Interviewer: The target is an N-acetyltransferase, or possibly one domain of it, with this sequence: MNNLPSKKPVHFQHHTAEVSLEATIGKETKIWHHAHVREGAKIGMNCVVGKNVYIDIEVIVGHNVKIQNNVSVFHGVELGNGVFVGPHVCFTNDKVPRAINEDGTPKKTTDWKIKKTIVKDGASIGANATILPGITIGTFAMIGAGSVVTKDIGDFELAYGNPAKVQGKVDKSGNIIKKSKTRREK

The starting design is a 63-residue minibinder: MIILVEENGLYYLRLLLPDGMQAVIWIDEKPAKIIQDFAQKYAGDEEKMQELEDSIDEAIFKD

Co-folded model of the target and the binder:
């Protein structure tokens, strides 16, 4: 029994999770109940893949990422290192979705274009946020819960609302960087 | 409890942990065949199967 483990990293998964053998899962990553990780997906080290999370074909997830329950990370979405994705976050990938073509025939996968969404290192996305297709969320940006993000969000920006608006900045710890204390308008 | 899985020419162990979690530990074909042969030879022998599990645990979790 010497040298029993191979050089491949050890990860952990709940017995109800479905993880493709063609996915690459990093060391110490935990994949919870009913999660589904598709072929070609790459998930880094020390991640948490929450309950009922769907990770699509060839999706790239960095290291130290937390994906909370009930998130689908569709093809075209990329998550950097240290990203936090709150529960029920909705990534979308088709800006003009239709079930049928103009002539009434069903749309096929070859009929749409995937707009890539990139969540850069250290960003946090609050619970129940909706991210429109083709959005870049900057490094250490913070998206408030329930927001609808319709435009790119810059590095360290705090954004929330529907549509989400930039409301300020945060530091790497997520603390709001106060504007200089000036007279408040009345 | 330890479950050996062979799928698509790959071999791995599932080690049962609390809360329904399993450690997924990849192993090479040669040690996998040794485990399979031992388990087949001693099926139903609780003491021998416990020896197998202890040996696997030691090989994986030794300091």
């Amino acid at each position: 029994m010497n040298n029993l483990p191979s050089k491949k990293p050890v990860h952990f998964q709940h017995h109800t999770a479905e993880v493709s053998l063609e996915a690459t899962i990093g060391k110490e990553t935990k994949i919870w109940h009913h999660a589904h990780v598709r072929e070609g997906a790459k998930i880094g080290m020390n991640c948490v893949v929450g309950k009922n999370v769907y990770i699509d074909i060839e999706v790239i997830v960095g290291h130290n990422v937390k994906i909370q329950n009930n998130v689908s990370v569709f093809h075209g979405v990329e998550l950097g290192n240290g990203v936090f994705v709150g529960p029920h976050v909705c990534f979308t990938n088709d800006k003009v979705p239709r079930a049928i073509n103009e002539d009434g025939t069903p749309k096929k996968t070859t009929d749409w274009k995937i707009k890539k969404t990139i969540v850069k290192d250290g960003a946090s996305i609050g619970a129940n946020a909706t991210i429109l297709p083709g959005i870049t969320i900057g490094t250490f940006a913070m998206i408030g819960a329930g927001s609808v993000v319709t435009k790119d969000i810059g590095d360290f920006e705090l954004a929330y609302g529907n549509p989400a608006k930039v409301q300020g900045k945060v530091d790497k710890s997520g603390n709001i960087i106060k504007k200089s204390k000036t007279r408040r308008e009345k | 409890m330890i479950i050996l899985v062979e799928e698509n020419g790959l071999y791995y162990l599932r080690l049962l942990l609390p809360d329904g979690m399993q450690a997924v530990i990849w192993i090479d074909e040669k040690p996998a065949k040794i485990i399979q042969d031992f388990a087949q030879k001693y099926a139903g022998d609780e003491e021998k199967m416990q020896e197998l599990e202890d040996s696997i645990d030691e090989a994986i979790f030794k300091d």

Where does it sit on the target?

Designer: Near the N-terminus. The binder's third strand pairs with the target strand running from H11 to H14, its helices meet the tail that precedes that strand, and its first two strands reach the target loop around L21. The structures and changes in binding described here are all predictions, not measurements.

Interviewer: One variant changes the binder's L to F at position 13, V to A at 24 and I to S at 27. What happens?

Designer: Binder L13 grazes target L4, I27 rests against it, and V24, in the pairing strand, lies against target H11 and Q13. The variant comes out behind the start in the prediction. It has no reliable placement on the target, so lost hydrophobic packing is only a possible reason.

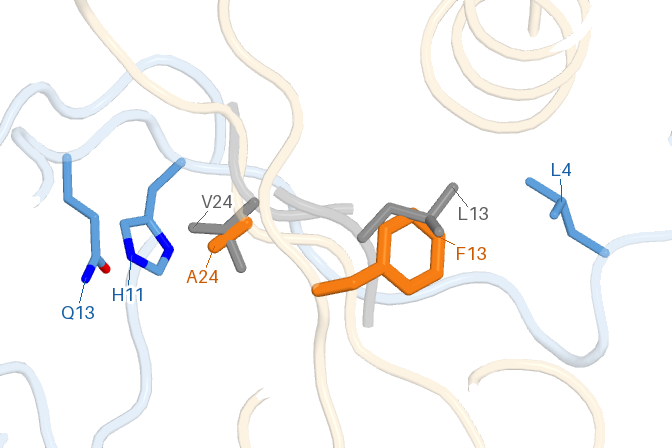
V to A at 24 and L to F at 13 near target L4, H11 and Q13, with old side chains gray, new ones orange and target residues blue. Only one of the repeated predictions is pictured each time, with dashes for its possible hydrogen bonds; a bond that most other predictions lack is treated as absent in the text.

Interviewer: What about I to V at position 25, P to E at 31 and I to Y at 60?

Designer: In the pairing strand, I25 touches target P5 and V10. P31, in the first helix, meets target L4, which I60 in the second helix only skims. The prediction puts this variant far ahead, making it the current lead. V25 now contacts target K8 and V10, Y60 settles against L4, and E31 touches P5 and forms a salt bridge with K8. Binder F61 also gains contact with target V10, though W26 loses its backbone hydrogen bonds to target S6. A better fit to the tail seems likely, but no single change can take the credit.

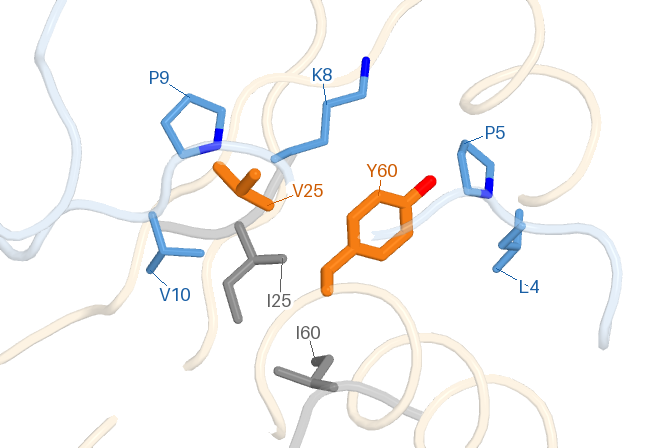
I to V at 25 and I to Y at 60, with target L4, P5, K8 and V10.

Interviewer: And L to F at position 10 with V to K at 25?

Designer: Binder L10, in the second strand, leans on target L21 and E22, while V25 has its contacts with target K8 and V10. This pair comes out far behind, with no dependable modelled complex. Lysine beside target K8 could be repelled, though the bulkier phenylalanine may also matter.

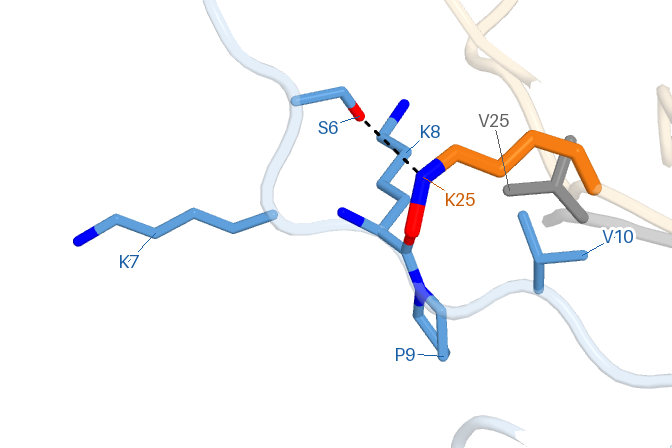
V to K at 25, with target S6 through V10.

Interviewer: How does I to K at position 34 fare?

Designer: I34, in the first helix, sits against target M1 and L4. The change falls behind in the prediction. Lysine finds no stable partner, and binder Y60 loses target L4, suggesting that this patch prefers a nonpolar side chain.

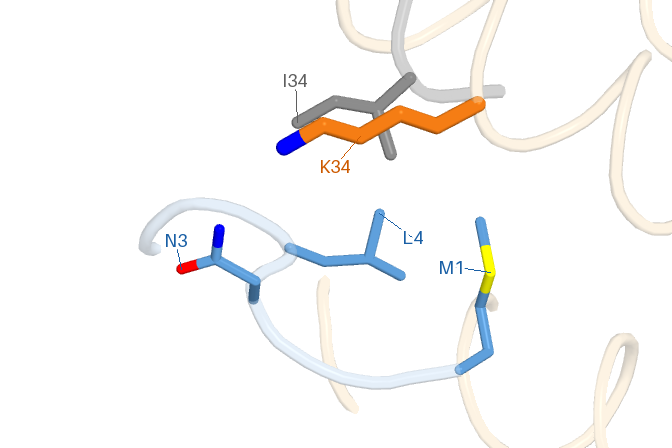
I to K at 34, with target M1, N3 and L4.

Interviewer: What about W to Q at position 26 with I to F at 34?

Designer: W26, in the third strand, lies against target K8, and I34 again starts on M1 and L4. This variant comes out ahead in the prediction and becomes the current lead. Q26 only brushes K8, F34 meets target N2 and L4, and binder Y60 adds target P5. The phenylalanine ring may suit the nonpolar patch, but removing the tryptophan could contribute too.

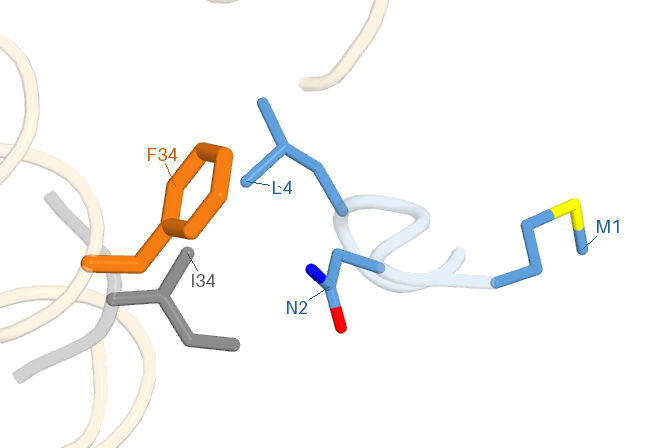
I to F at 34, with target M1, N2 and L4.

Interviewer: And E to R at position 31?

Designer: E31 touches target P5 and pairs with the positive charge of K8. Arginine lands behind in the prediction. It keeps neither contact, probably because reversing the charge removes the attraction to that lysine.

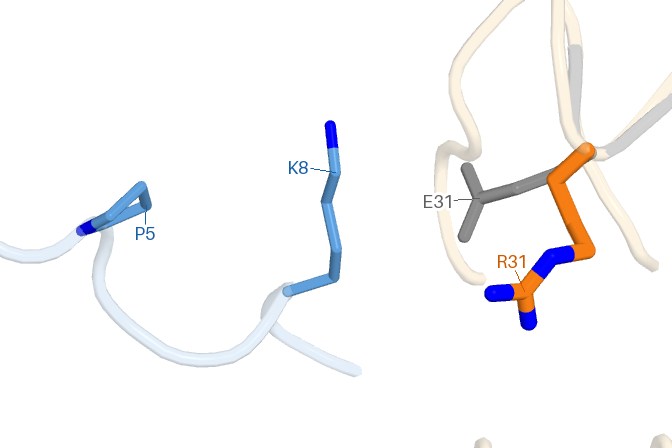
E to R at 31, with target P5 and K8.

Interviewer: What does F to K at position 61 do?

Designer: F61, in the second helix, covers target V10. The prediction places this variant far behind. Lysine makes no lasting contact, and the packing around target L4 rearranges. A charged side chain is presumably a poor cover for valine.

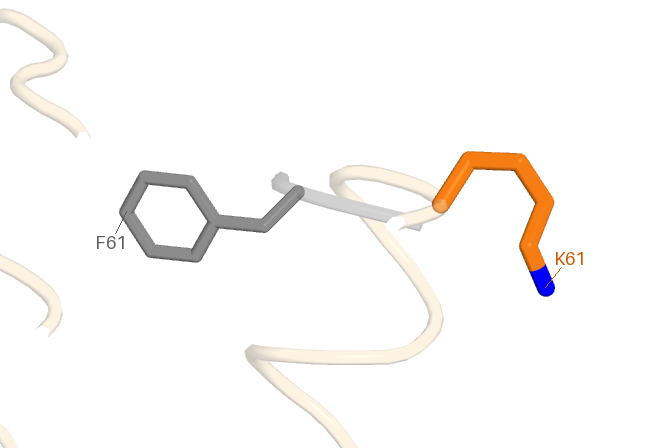
F to K at 61, with the old binder laid onto the new pose and no target residue near enough to draw.

Interviewer: And L to N at position 17?

Designer: L17, in the second strand, rests on target F12. This change also comes out far behind in the prediction. Asparagine loses the contact, which suggests that the aromatic ring needs a hydrophobic partner.

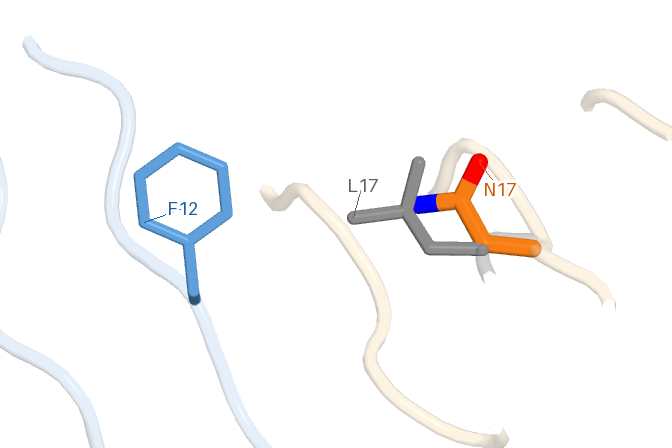
L to N at 17, with target F12.

Interviewer: How about Y to Q at position 12?

Designer: Binder Y12, on that same strand, touches target L21 and hydrogen-bonds to its backbone. Glutamine comes out ahead in the prediction and is carried into the current lead. It still touches L21 but lacks the hydrogen bond, so the contacts don't explain the gain.

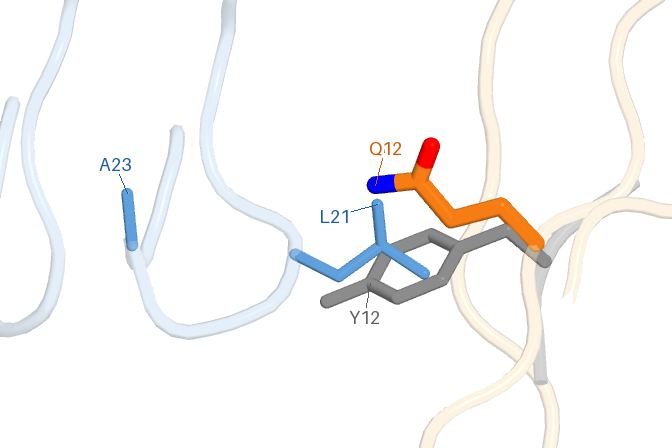
Y to Q at 12, with target L21 and A23.

Interviewer: And S to T at position 55?

Designer: S55, in the second helix, hardly reaches target L4. The variant comes out about level in the prediction and isn't kept. Threonine is just as peripheral, so its extra methyl group probably has little to do.

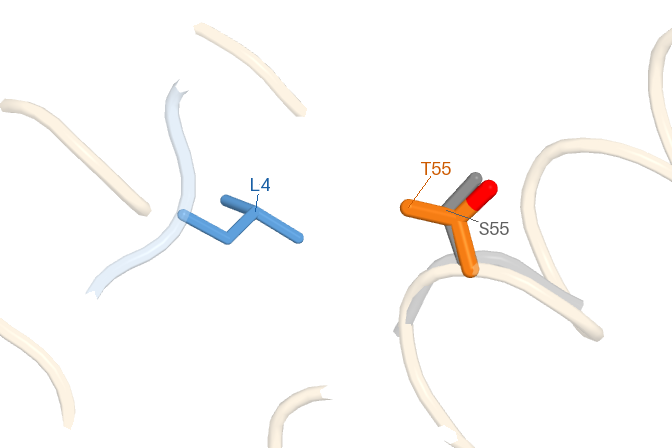
S to T at 55, with target L4.

Interviewer: What about Q to S at position 26, E to D at 53 and D to N at 63?

Designer: Q26 skims target K8, L21 and A23. Binder E53, in the second helix, has no regular partner, and the terminal D63 grazes target K7. Predicted binding is about even, so the current lead stays. S26 brushes K8, N63 brushes K7 and D53 remains unengaged, consistent with tolerant positions outside the main interface.

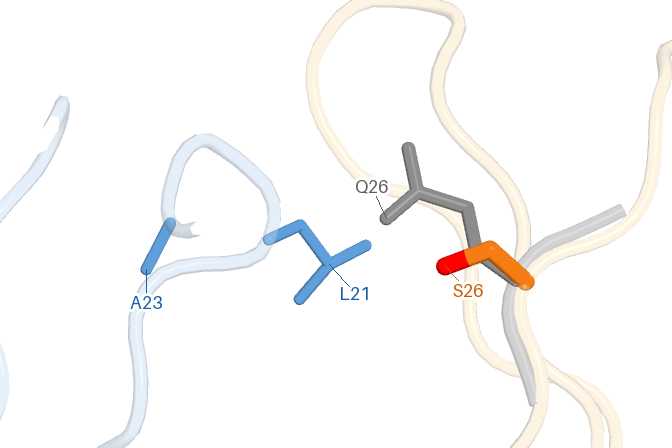
Q to S at 26, with target L21 and A23.

Interviewer: And Y to D at position 11, I to Y at 27 and K to G at 62?

Designer: Binder Y11, in the second strand, lightly touches target L21. In the binder's loops, I27 skims target K8, and K62 makes a backbone hydrogen bond to target K7. Together the changes fall far behind in the prediction. No trustworthy arrangement of the complex emerges, so contacts cannot show which is responsible.

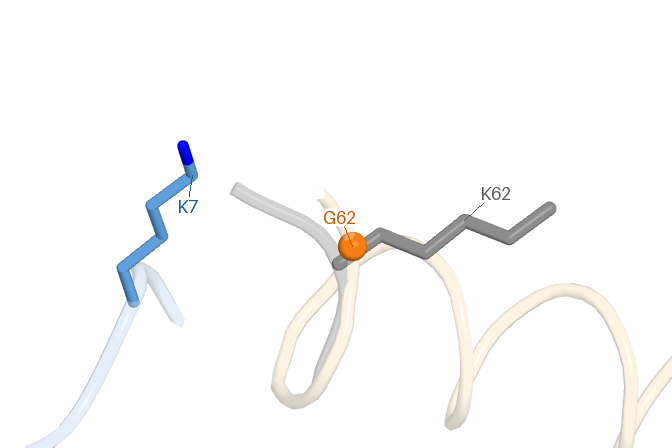
K to G at 62, with target K7.

Interviewer: What happens with E to D at position 31, I to R at 56 and E to I at 58?

Designer: E31 holds target P5 and K8, while I56 and E58, in the second helix, just reach target L4 and K7 respectively. The variant comes out far behind in the prediction. None of the new residues holds a contact, and binder F61 and K62 lose target V10 and K7. Aspartate may be too short for the salt bridge, but the other changes could also displace the second helix.

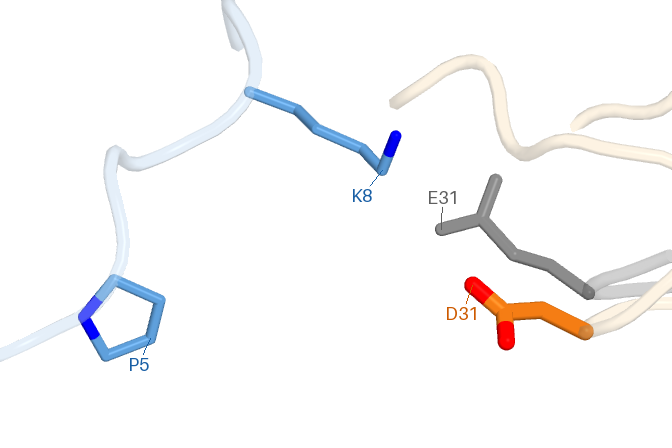
E to D at 31, with target P5 and K8.

Interviewer: And V to S at position 24, E to F at 31 and K to E at 62?

Designer: V24 lies against target H11 and Q13, E31 pairs with K8, and K62 bonds to K7. This combination ends up behind in the prediction. S24 keeps its packing and backbone bond with H11 but loses Q13, F31 has no steady partner, and E62 only grazes K7. Binder E7 gains hydrogen bonds to target S20 and L21 but approaches the like-charged E22. The losses plausibly outweigh those new bonds.

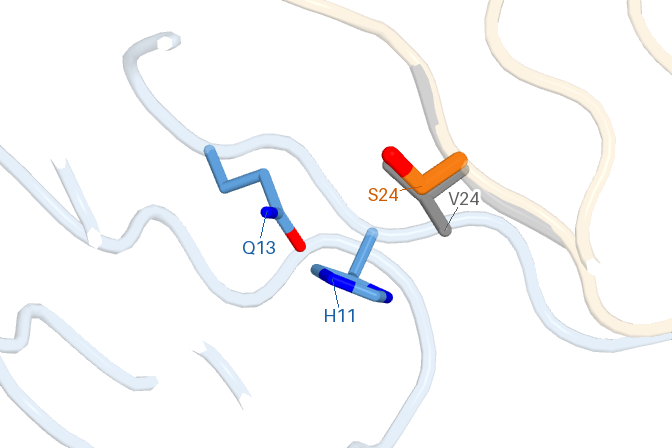
V to S at 24, with target H11 and Q13.

Interviewer: How does F to V at position 61 fare?

Designer: It replaces the ring covering target V10, and comes out behind in the prediction. Valine scarcely reaches V10, and binder D19 loses its backbone hydrogen bond to target H14. Size seems to matter here along with hydrophobicity.

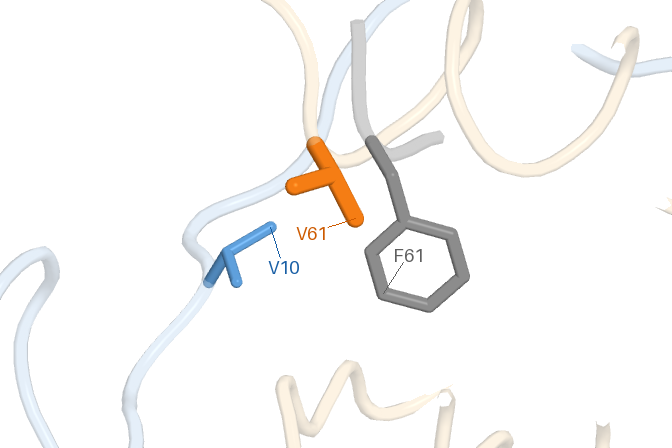
F to V at 61, with target V10.

Interviewer: Which design is best overall?

Designer: The one carrying Q12, V25, Q26, E31, F34 and Y60. It comes out far ahead of the start in the prediction, with a confidently modelled interface: MIILVEENGLYQLRLLLPDGMQAVVQIDEKEAKFIQDFAQKYAGDEEKMQELEDSIDEAYFKD

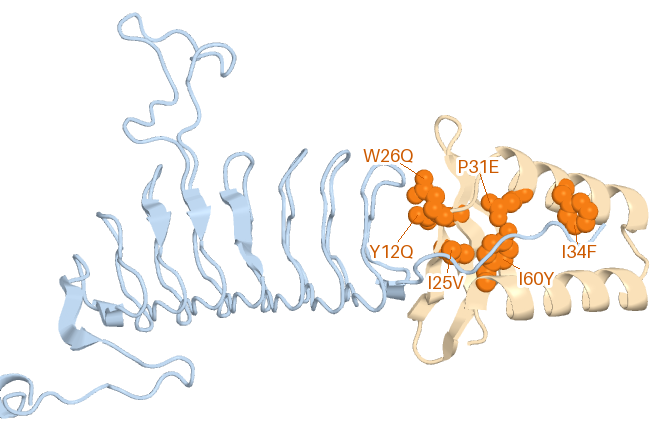
The whole final complex, with the target pale blue, the binder pale orange and side chains that differ from the start as orange spheres.

Interviewer: What does this target want from a binder?

Designer: The predictions favor backbone pairing of binder G20, Q22 and V24 with target H15, Q13 and H11, surrounded by nonpolar packing. Single changes support leucine at 17 against target F12, a large hydrophobic ring at 61 against target V10, a nonpolar residue at 34 against target L4, and glutamate at 31 facing target K8. Glutamine is favored over tyrosine at binder position 12, for unclear reasons. V25 and Y60 fit the target's tail, though their support comes only from combined changes.

Conservative polar swaps at 26, 53, 55 and 63 appear tolerated. The predictions argue against lysine at 34 or 61, a small side chain at 61, asparagine at 17 and a positive charge at 31.